# Minibinder design against the HopJ type III effector protein

The target is the HopJ type III effector protein.

Target sequence: MAQALLEQLKNGQAKFADVMSYIEQHYTHTPTAFQNGAQHNASTENQGSAKVFSFAQLNGLNPEDTLALFAEHYAVVLATPESTDHQNIRQFMQHGWQGIKFEGQALAAK

Starting binder sequence: SEREIRRRYRRLRRILRDTIDDLRDLSERERSRSIRRLLRESRRAYRRLRREFRRGRGRRRVLREIRRWIRRISRVLSRGI

Here is the predicted structure of the unmutated complex.
């Protein structure tokens, strides 16, 4: 299932909303704070990224496949290297998994 | 090189077009005058920048402007991520 989603994302056939729907279907999300490189995310912030990183971590995805889960947002980041939006994507591109630390469990399998 | 500039243009133009489509989808879910204005302005800019690129002058400026438009729209679309 995750492999099929990744293939659809790679081919441009899936969008970020599809990733969010897949995660919501299979996991219960608890808003959770996390650090990502230089970006600190409170439990009330950027929980779309919390879901992606927690899902990828639980499923053992490498950094490249993890970035692909951001879909069209990753494409925008690649096209705008001098911008400062989407800090969670940009920080993960720089630091990978070493920069990720959750303060709790963001996703629990259903 | 001219070949590299054209390749970058085709990629950036596609991303801008798709980003504008995403903004349109958002404008249908959130009724906001500022979002509708951004949508209209970005569509107008998209058409203008395509014409300017075809004319062959200022192609590097056109690429920079396309990236600036992608950034402006992305700031709206990236909330919550």
């Amino acid at each position: 299932m995750a492999q099929a989603l990744l293939e659809q994302l790679k081919n441009g056939q899936a969008k970020f909303a599809d990733v969010m729907s897949y995660i919501e279907q299979h996991y219960t999300h608890t808003p959770t704070a996390f650090q990502n490189g230089a970006q600190h995310n409170a439990s009330t912030e950027n929980q779309g990224s919390a879901k992606v990183f927690s899902f990828a971590q639980l499923n053992g995805l490498n950094p490249e496949d993890t970035l692909a889960l951001f879909a069209e947002h990753y494409a925008v980041v690649l096209a705008t290297p001098e911008s400062t939006d989407h800090q969670n994507i940009r920080q993960f591109m720089q630091h990978g998994w070493q920069g990720i630390k959750f303060e709790g469990q963001a996703l629990a399998a259903k | 090189s001219e070949r590299e500039i054209r390749r970058r243009y085709r990629r950036l133009r596609r991303i801008l077009r798709d980003t504008i489509d995403d903004l349109r989808d958002l404008s249908e879910r959130e009724r906001s005058r500022s979002i509708r204005r951004l949508l209209r302005e970005s569509r107008r800019a998209y058409r203008r920048l395509r014409r300017e690129f075809r004319r062959g002058r200022g192609r590097r400026r056109v690429l920079r402007e396309i990236r600036r438009w992608i950034r402006r729209i992305s700031r709206v679309l990236s909330r919550g991520i």

Every structure and effect described here comes from computational prediction, not from measurement.

## Facing the target helix around Val76

The first variant changes binder isoleucine 15 to alanine. Ile15, in helix 1, only grazes the target's Ala75, Val76 and Ala79. The result is a far poorer predicted binder, and it is not kept. No reliable binding pose emerges, which suggests that the bulk of isoleucine matters more than its light contacts imply.

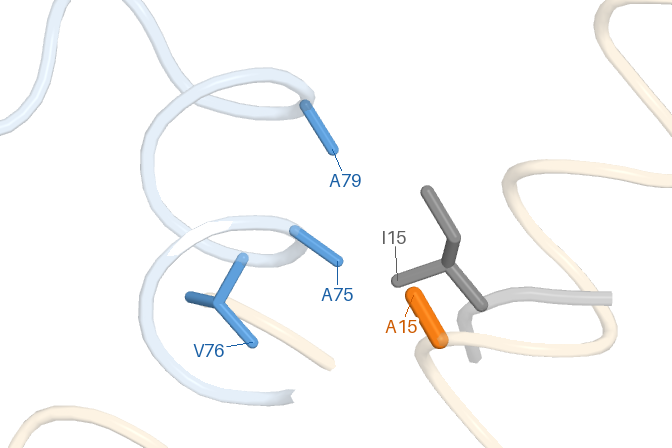
Isoleucine 15 to alanine beside target Ala75, Val76 and Ala79, with the old side chain gray, the new one orange and target residues blue. These views use one predicted model apiece and draw its polar contacts as dashes; the discussion ignores those that don't recur across predictions.

In binder helix 3, arginine 67 to phenylalanine replaces a residue that brushes target Ala79 and Thr80. This variant is a poorer predicted binder than the baseline, still the starting design. Its placement on the target is uncertain. An aromatic ring may be a poor substitute for a flexible, charged side chain here.

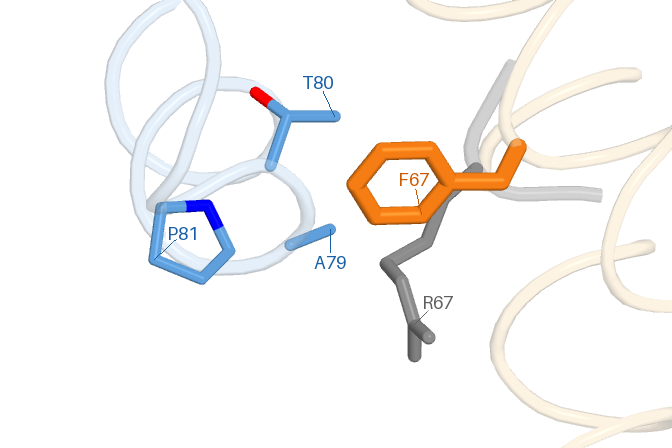
Arginine 67 to phenylalanine, with target Ala79, Thr80 and Pro81.

Isoleucine 70 to aspartate alters a helix 3 residue that rests against target Val76 and Thr80. The substitution makes a poorer predicted binder and is dropped. The binder adopts a different pose, in which Asp70 has no consistent target contact. A carboxylate is probably costly to bury against the nonpolar side chain of Val76.

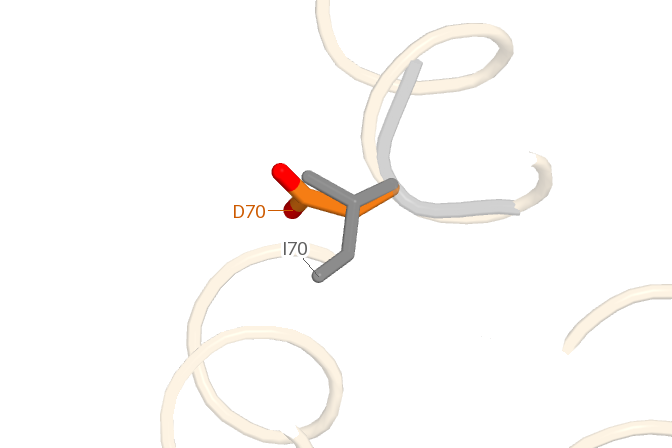
Isoleucine 70 to aspartate, with the old binder laid onto the new pose and no target residue near enough to draw.

At the same site over Val76 and Thr80, isoleucine 70 to valine removes a single carbon. Predicted binding is about the same, so the baseline keeps isoleucine. Val70 holds on to Val76 but no longer reaches Thr80. Binder Ser78 moves from target His86 to His73, and binder Arg71 loses target Ser83. Nonpolar cover for Val76 seems to matter more than exact length.

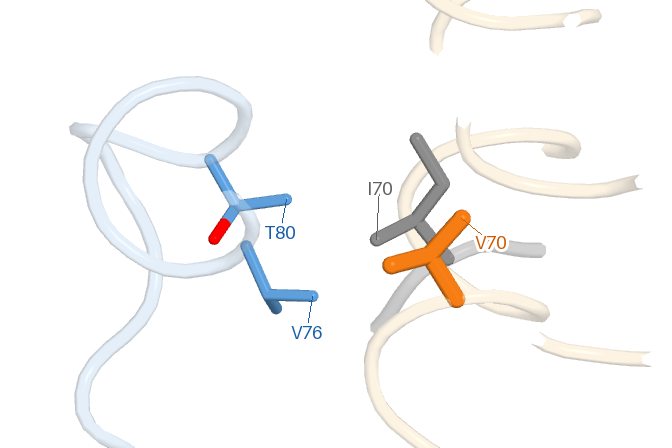
Isoleucine 70 to valine, with target Val76 and Thr80.

Isoleucine 15 to phenylalanine enlarges the binder side chain that skims target Ala75, Val76 and Ala79. A poorer predicted binder results, and Ile15 stays. The ring does pack against all three residues, but binder Arg71 loses its contact with target Ser83. The added bulk may disturb the seating of helix 3, so closer packing at one site need not help overall.

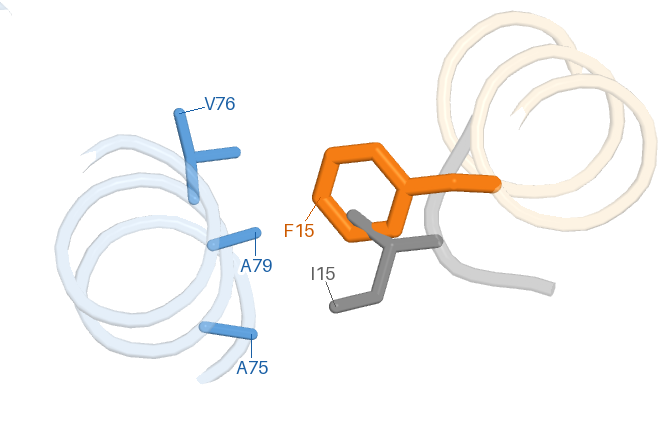
Isoleucine 15 to phenylalanine, with target Ala75, Val76 and Ala79.

## The end of helix 3

Glycine 80 to alanine adds a methyl group at the end of binder helix 3, where Gly80 forms a backbone hydrogen bond with the backbone of target Gly48. The variant is a better predicted binder and becomes the baseline. Ala80 itself makes no lasting target contact. However, binder Ile81 gains a backbone hydrogen bond with target Ser49, while binder Ile15 and Asp22 settle against target Val76 and Glu72, respectively. Alanine favors helices and restricts the backbone, so it may help by positioning the terminal residue.

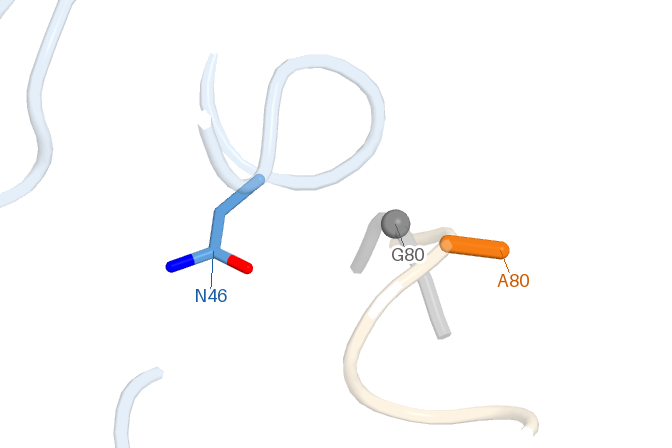
Glycine 80 to alanine, with target Asn46.

## Side chains along helices 1 and 3

On the Ala80 baseline, arginine 67 to tyrosine revisits the binder residue lying loosely against target Ala79 and Thr80. This is a far poorer predicted binder, so Arg67 remains. The variant finds no dependable pose. Tyrosine's hydroxyl apparently cannot make up for the lost positive charge or flexibility.

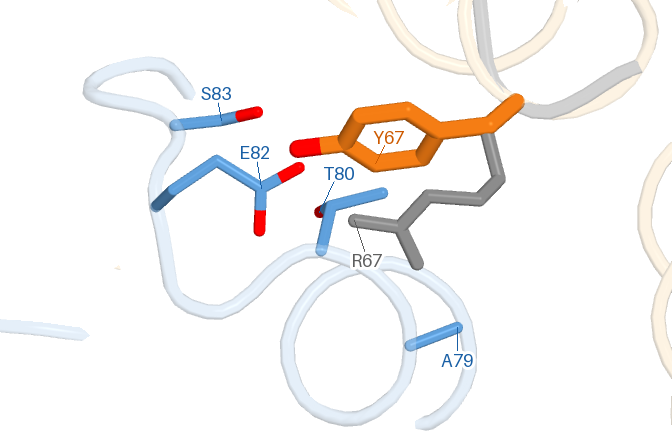
Arginine 67 to tyrosine, laid onto the earlier design's pose, with target Ala79, Thr80, Glu82 and Ser83.

Aspartate 22 to isoleucine removes a charge from binder helix 1. Asp22 forms a salt bridge with target Lys15 and also lies against the like-charged Glu72. The change gives a far poorer predicted binder and is discarded. With no trustworthy pose to inspect, the likeliest reading is that the salt bridge is worth more than any relief from repulsion.

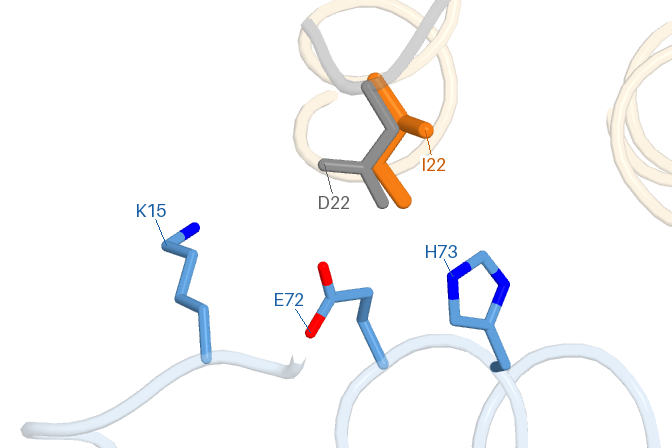
Aspartate 22 to isoleucine, with target Lys15, Glu72 and His73.

Isoleucine 15 to glycine strips away a binder side chain that now packs against target Val76. Again the variant is a far poorer predicted binder and is not kept. Its binding arrangement is unresolved. Glycine removes the nonpolar contact and may also loosen helix 1. Together with alanine and phenylalanine, it points to a preference for a medium-sized hydrophobic residue.

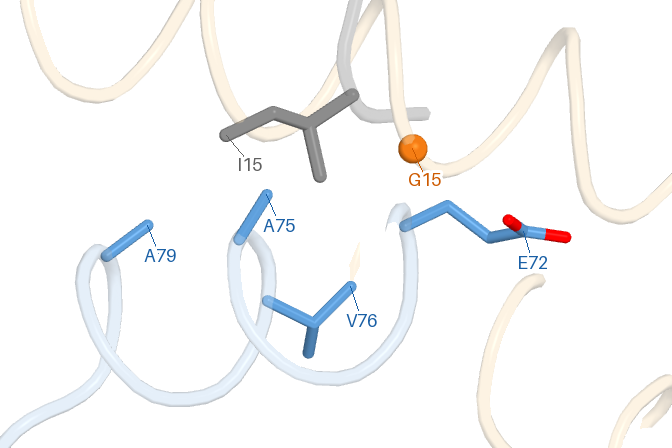
Isoleucine 15 to glycine, with target Glu72, Ala75, Val76 and Ala79.

In binder helix 3, arginine 71 to isoleucine replaces a side chain lying along target Thr80 and Ser83. The outcome is a far poorer predicted binder, leaving the baseline unchanged. No convincing pose is found. Both target residues carry hydroxyl groups, and a purely nonpolar neighbor may suit them badly.

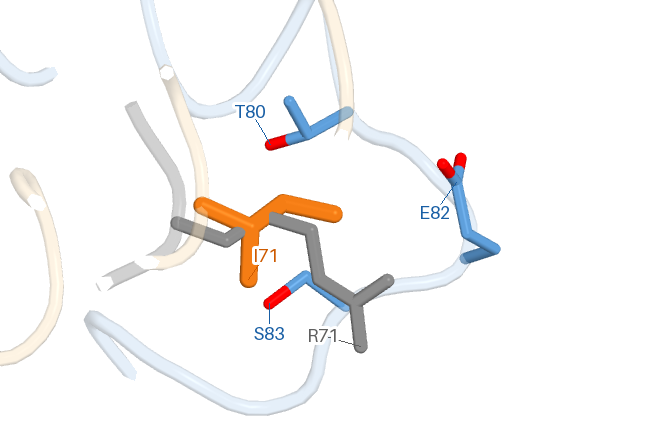
Arginine 71 to isoleucine, with target Thr80, Glu82 and Ser83.

Arginine 67 to glutamate reverses the charge of the binder residue at the edge of target Ala79 and Thr80. It yields a far poorer predicted binder and is set aside. The pose is again uncertain, but target Glu82 is nearby and would be expected to repel another carboxylate.

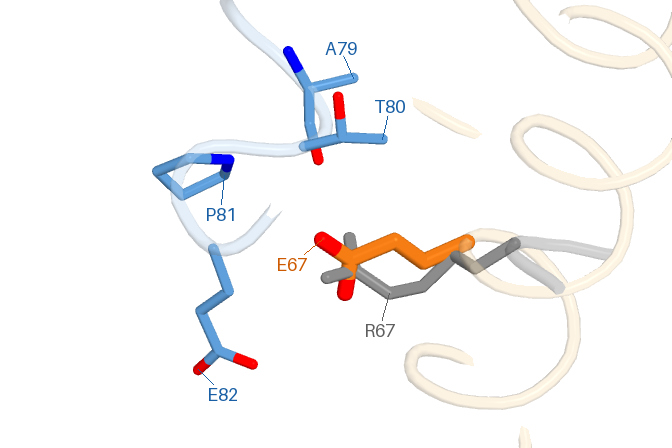
Arginine 67 to glutamate, with target Ala79, Thr80, Pro81 and Glu82.

Arginine 71 to threonine shortens the binder side chain that contacts target Thr80 and Ser83. This variant is a better predicted binder, and Thr71 joins Ala80 in the baseline. Threonine gives up the packing on Thr80 and hydrogen bonds to Ser83. Since isoleucine is similarly branched but fares far worse, polarity is the likely distinction, and a positive charge appears unnecessary here.

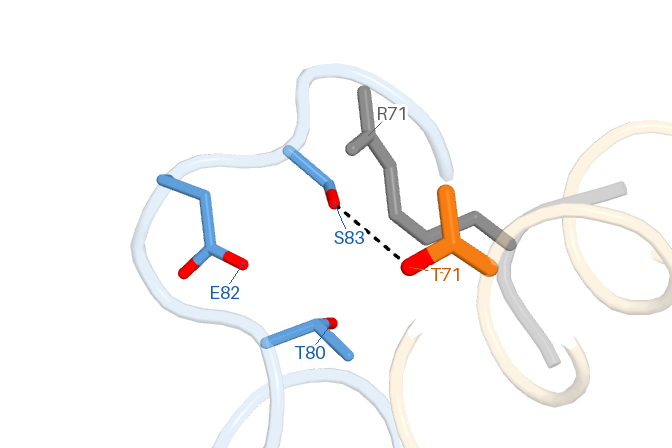
Arginine 71 to threonine, with target Thr80, Glu82 and Ser83.

## The terminal residue and the helical face

Isoleucine 81 to threonine changes the binder's last residue. Its side chain packs against target Phe16 and His73, while its backbone hydrogen bonds with Gly48 and Ser49. The variant is a far poorer predicted binder, so Ile81 is retained. No clear pose survives. Threonine could in principle make the same backbone bonds, which implicates the loss of hydrophobic bulk against the aromatic rings.

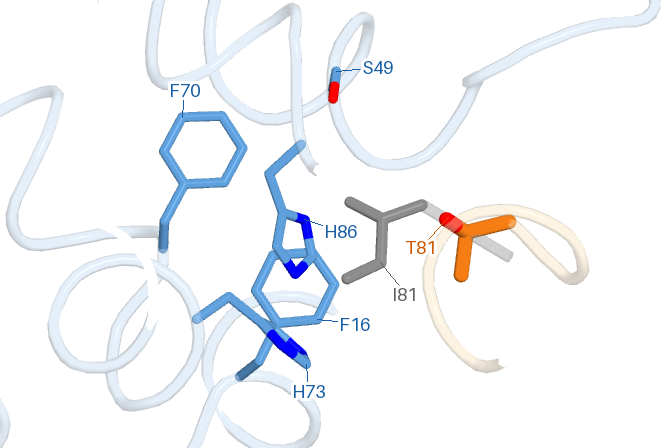
Isoleucine 81 to threonine, laid onto the earlier design's pose, with target Phe16, Ser49, Phe70, His73 and His86.

Arginine 67 to methionine keeps a long, flexible side chain but removes its charge. In the current baseline, binder Arg67 hydrogen bonds to the backbone of target Ala79 and forms a salt bridge with Glu82. A far poorer predicted binder results and is not carried forward. Met67 only packs against Thr80. Binder Leu12 and Ile70 gain contacts with target Ala79 and Thr80, respectively, but binder Asp22 loses its packing on Glu72, and Ile81 loses its hydrogen bonds to target Ser49. All four replacements for Arg67 lack its positively charged, hydrogen-bonding tip, which is probably what this site needs.

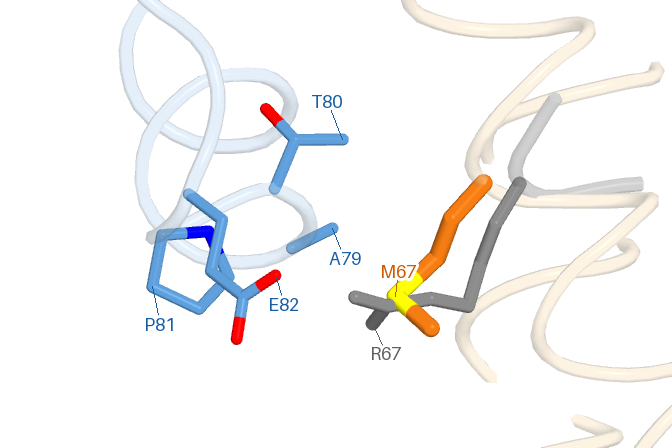
Arginine 67 to methionine, with target Ala79, Thr80, Pro81 and Glu82.

Threonine 19 to isoleucine alters a residue of binder helix 1 that only just reaches target Val76. The substitution makes a better predicted binder and enters the baseline. Ile19 packs against Val76, probably extending the nonpolar cover provided by binder Ile15 and Ile70. Binder Asp18 also gains packing on target Glu72 and a hydrogen bond to target Lys15 involving the backbone, and binder Leu77 meets target His73.

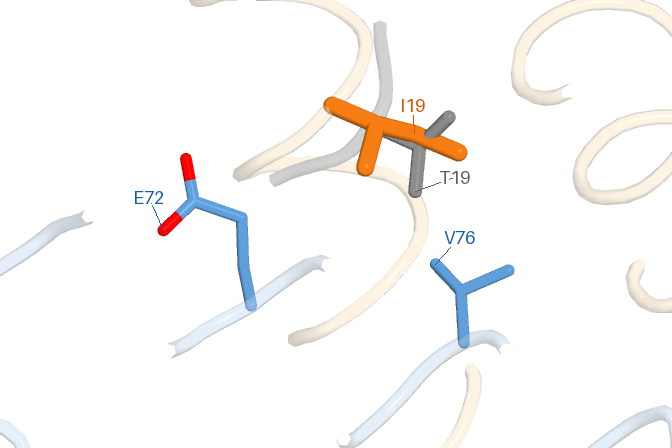
Threonine 19 to isoleucine, with target Glu72 and Val76.

Serine 74 to leucine replaces a small residue of binder helix 3 that hydrogen bonds to target Asp85 and His86. The variant is a far poorer predicted binder, and Ser74 stays. It has no well-defined pose. Leucine's side chain cannot form those bonds and may also crowd the site.

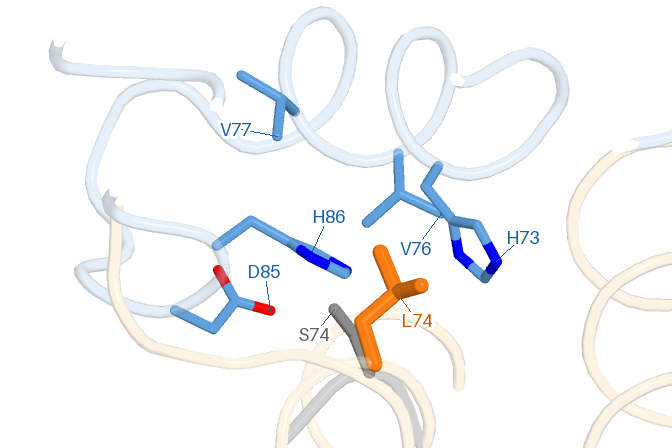
Serine 74 to leucine, laid onto the earlier design's pose, with target His73, Val76, Val77, Asp85 and His86.

## The overall interface

The best design combines glycine 80 to alanine, arginine 71 to threonine and threonine 19 to isoleucine. It is a far better predicted binder than the starting design, and its interface is modelled with confidence.

Final binder sequence: SEREIRRRYRRLRRILRDIIDDLRDLSERERSRSIRRLLRESRRAYRRLRREFRRGRGRRRVLREIRRWITRISRVLSRAI

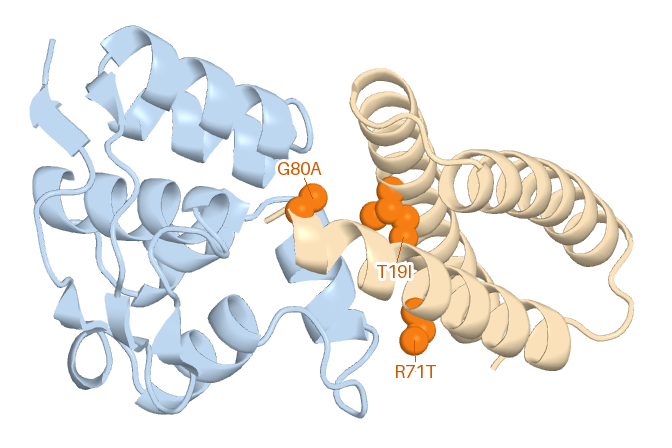
The whole final complex, with the target pale blue, the binder pale orange and the side chains that differ from the start as orange spheres.

The predictions favor medium-sized aliphatic side chains around target Val76, supplied by binder Ile15, Ile19 and Ile70, with valine tolerated at 70. A second hydrophobic anchor, binder Ile81, sits against target Phe16 and His73 and bonds through its backbone to Gly48 and Ser49. Alanine is preferred to glycine just before it.

Around these anchors, the predictions favor matched polar partners: binder Asp22 for target Lys15, binder Arg67 for target Glu82 and the Ala79 backbone, and binder Ser74 for target Asp85 and His86. Threonine is preferred at binder position 71, although its bond to Ser83 is not among the final design's contacts, so its role is less certain.

The changes to avoid, by these predictions, are a tiny or aromatic residue at binder position 15, an acid at 70, a small polar residue at 81, loss of the positive charge at 67, and aliphatic replacements at 22, 71 or 74.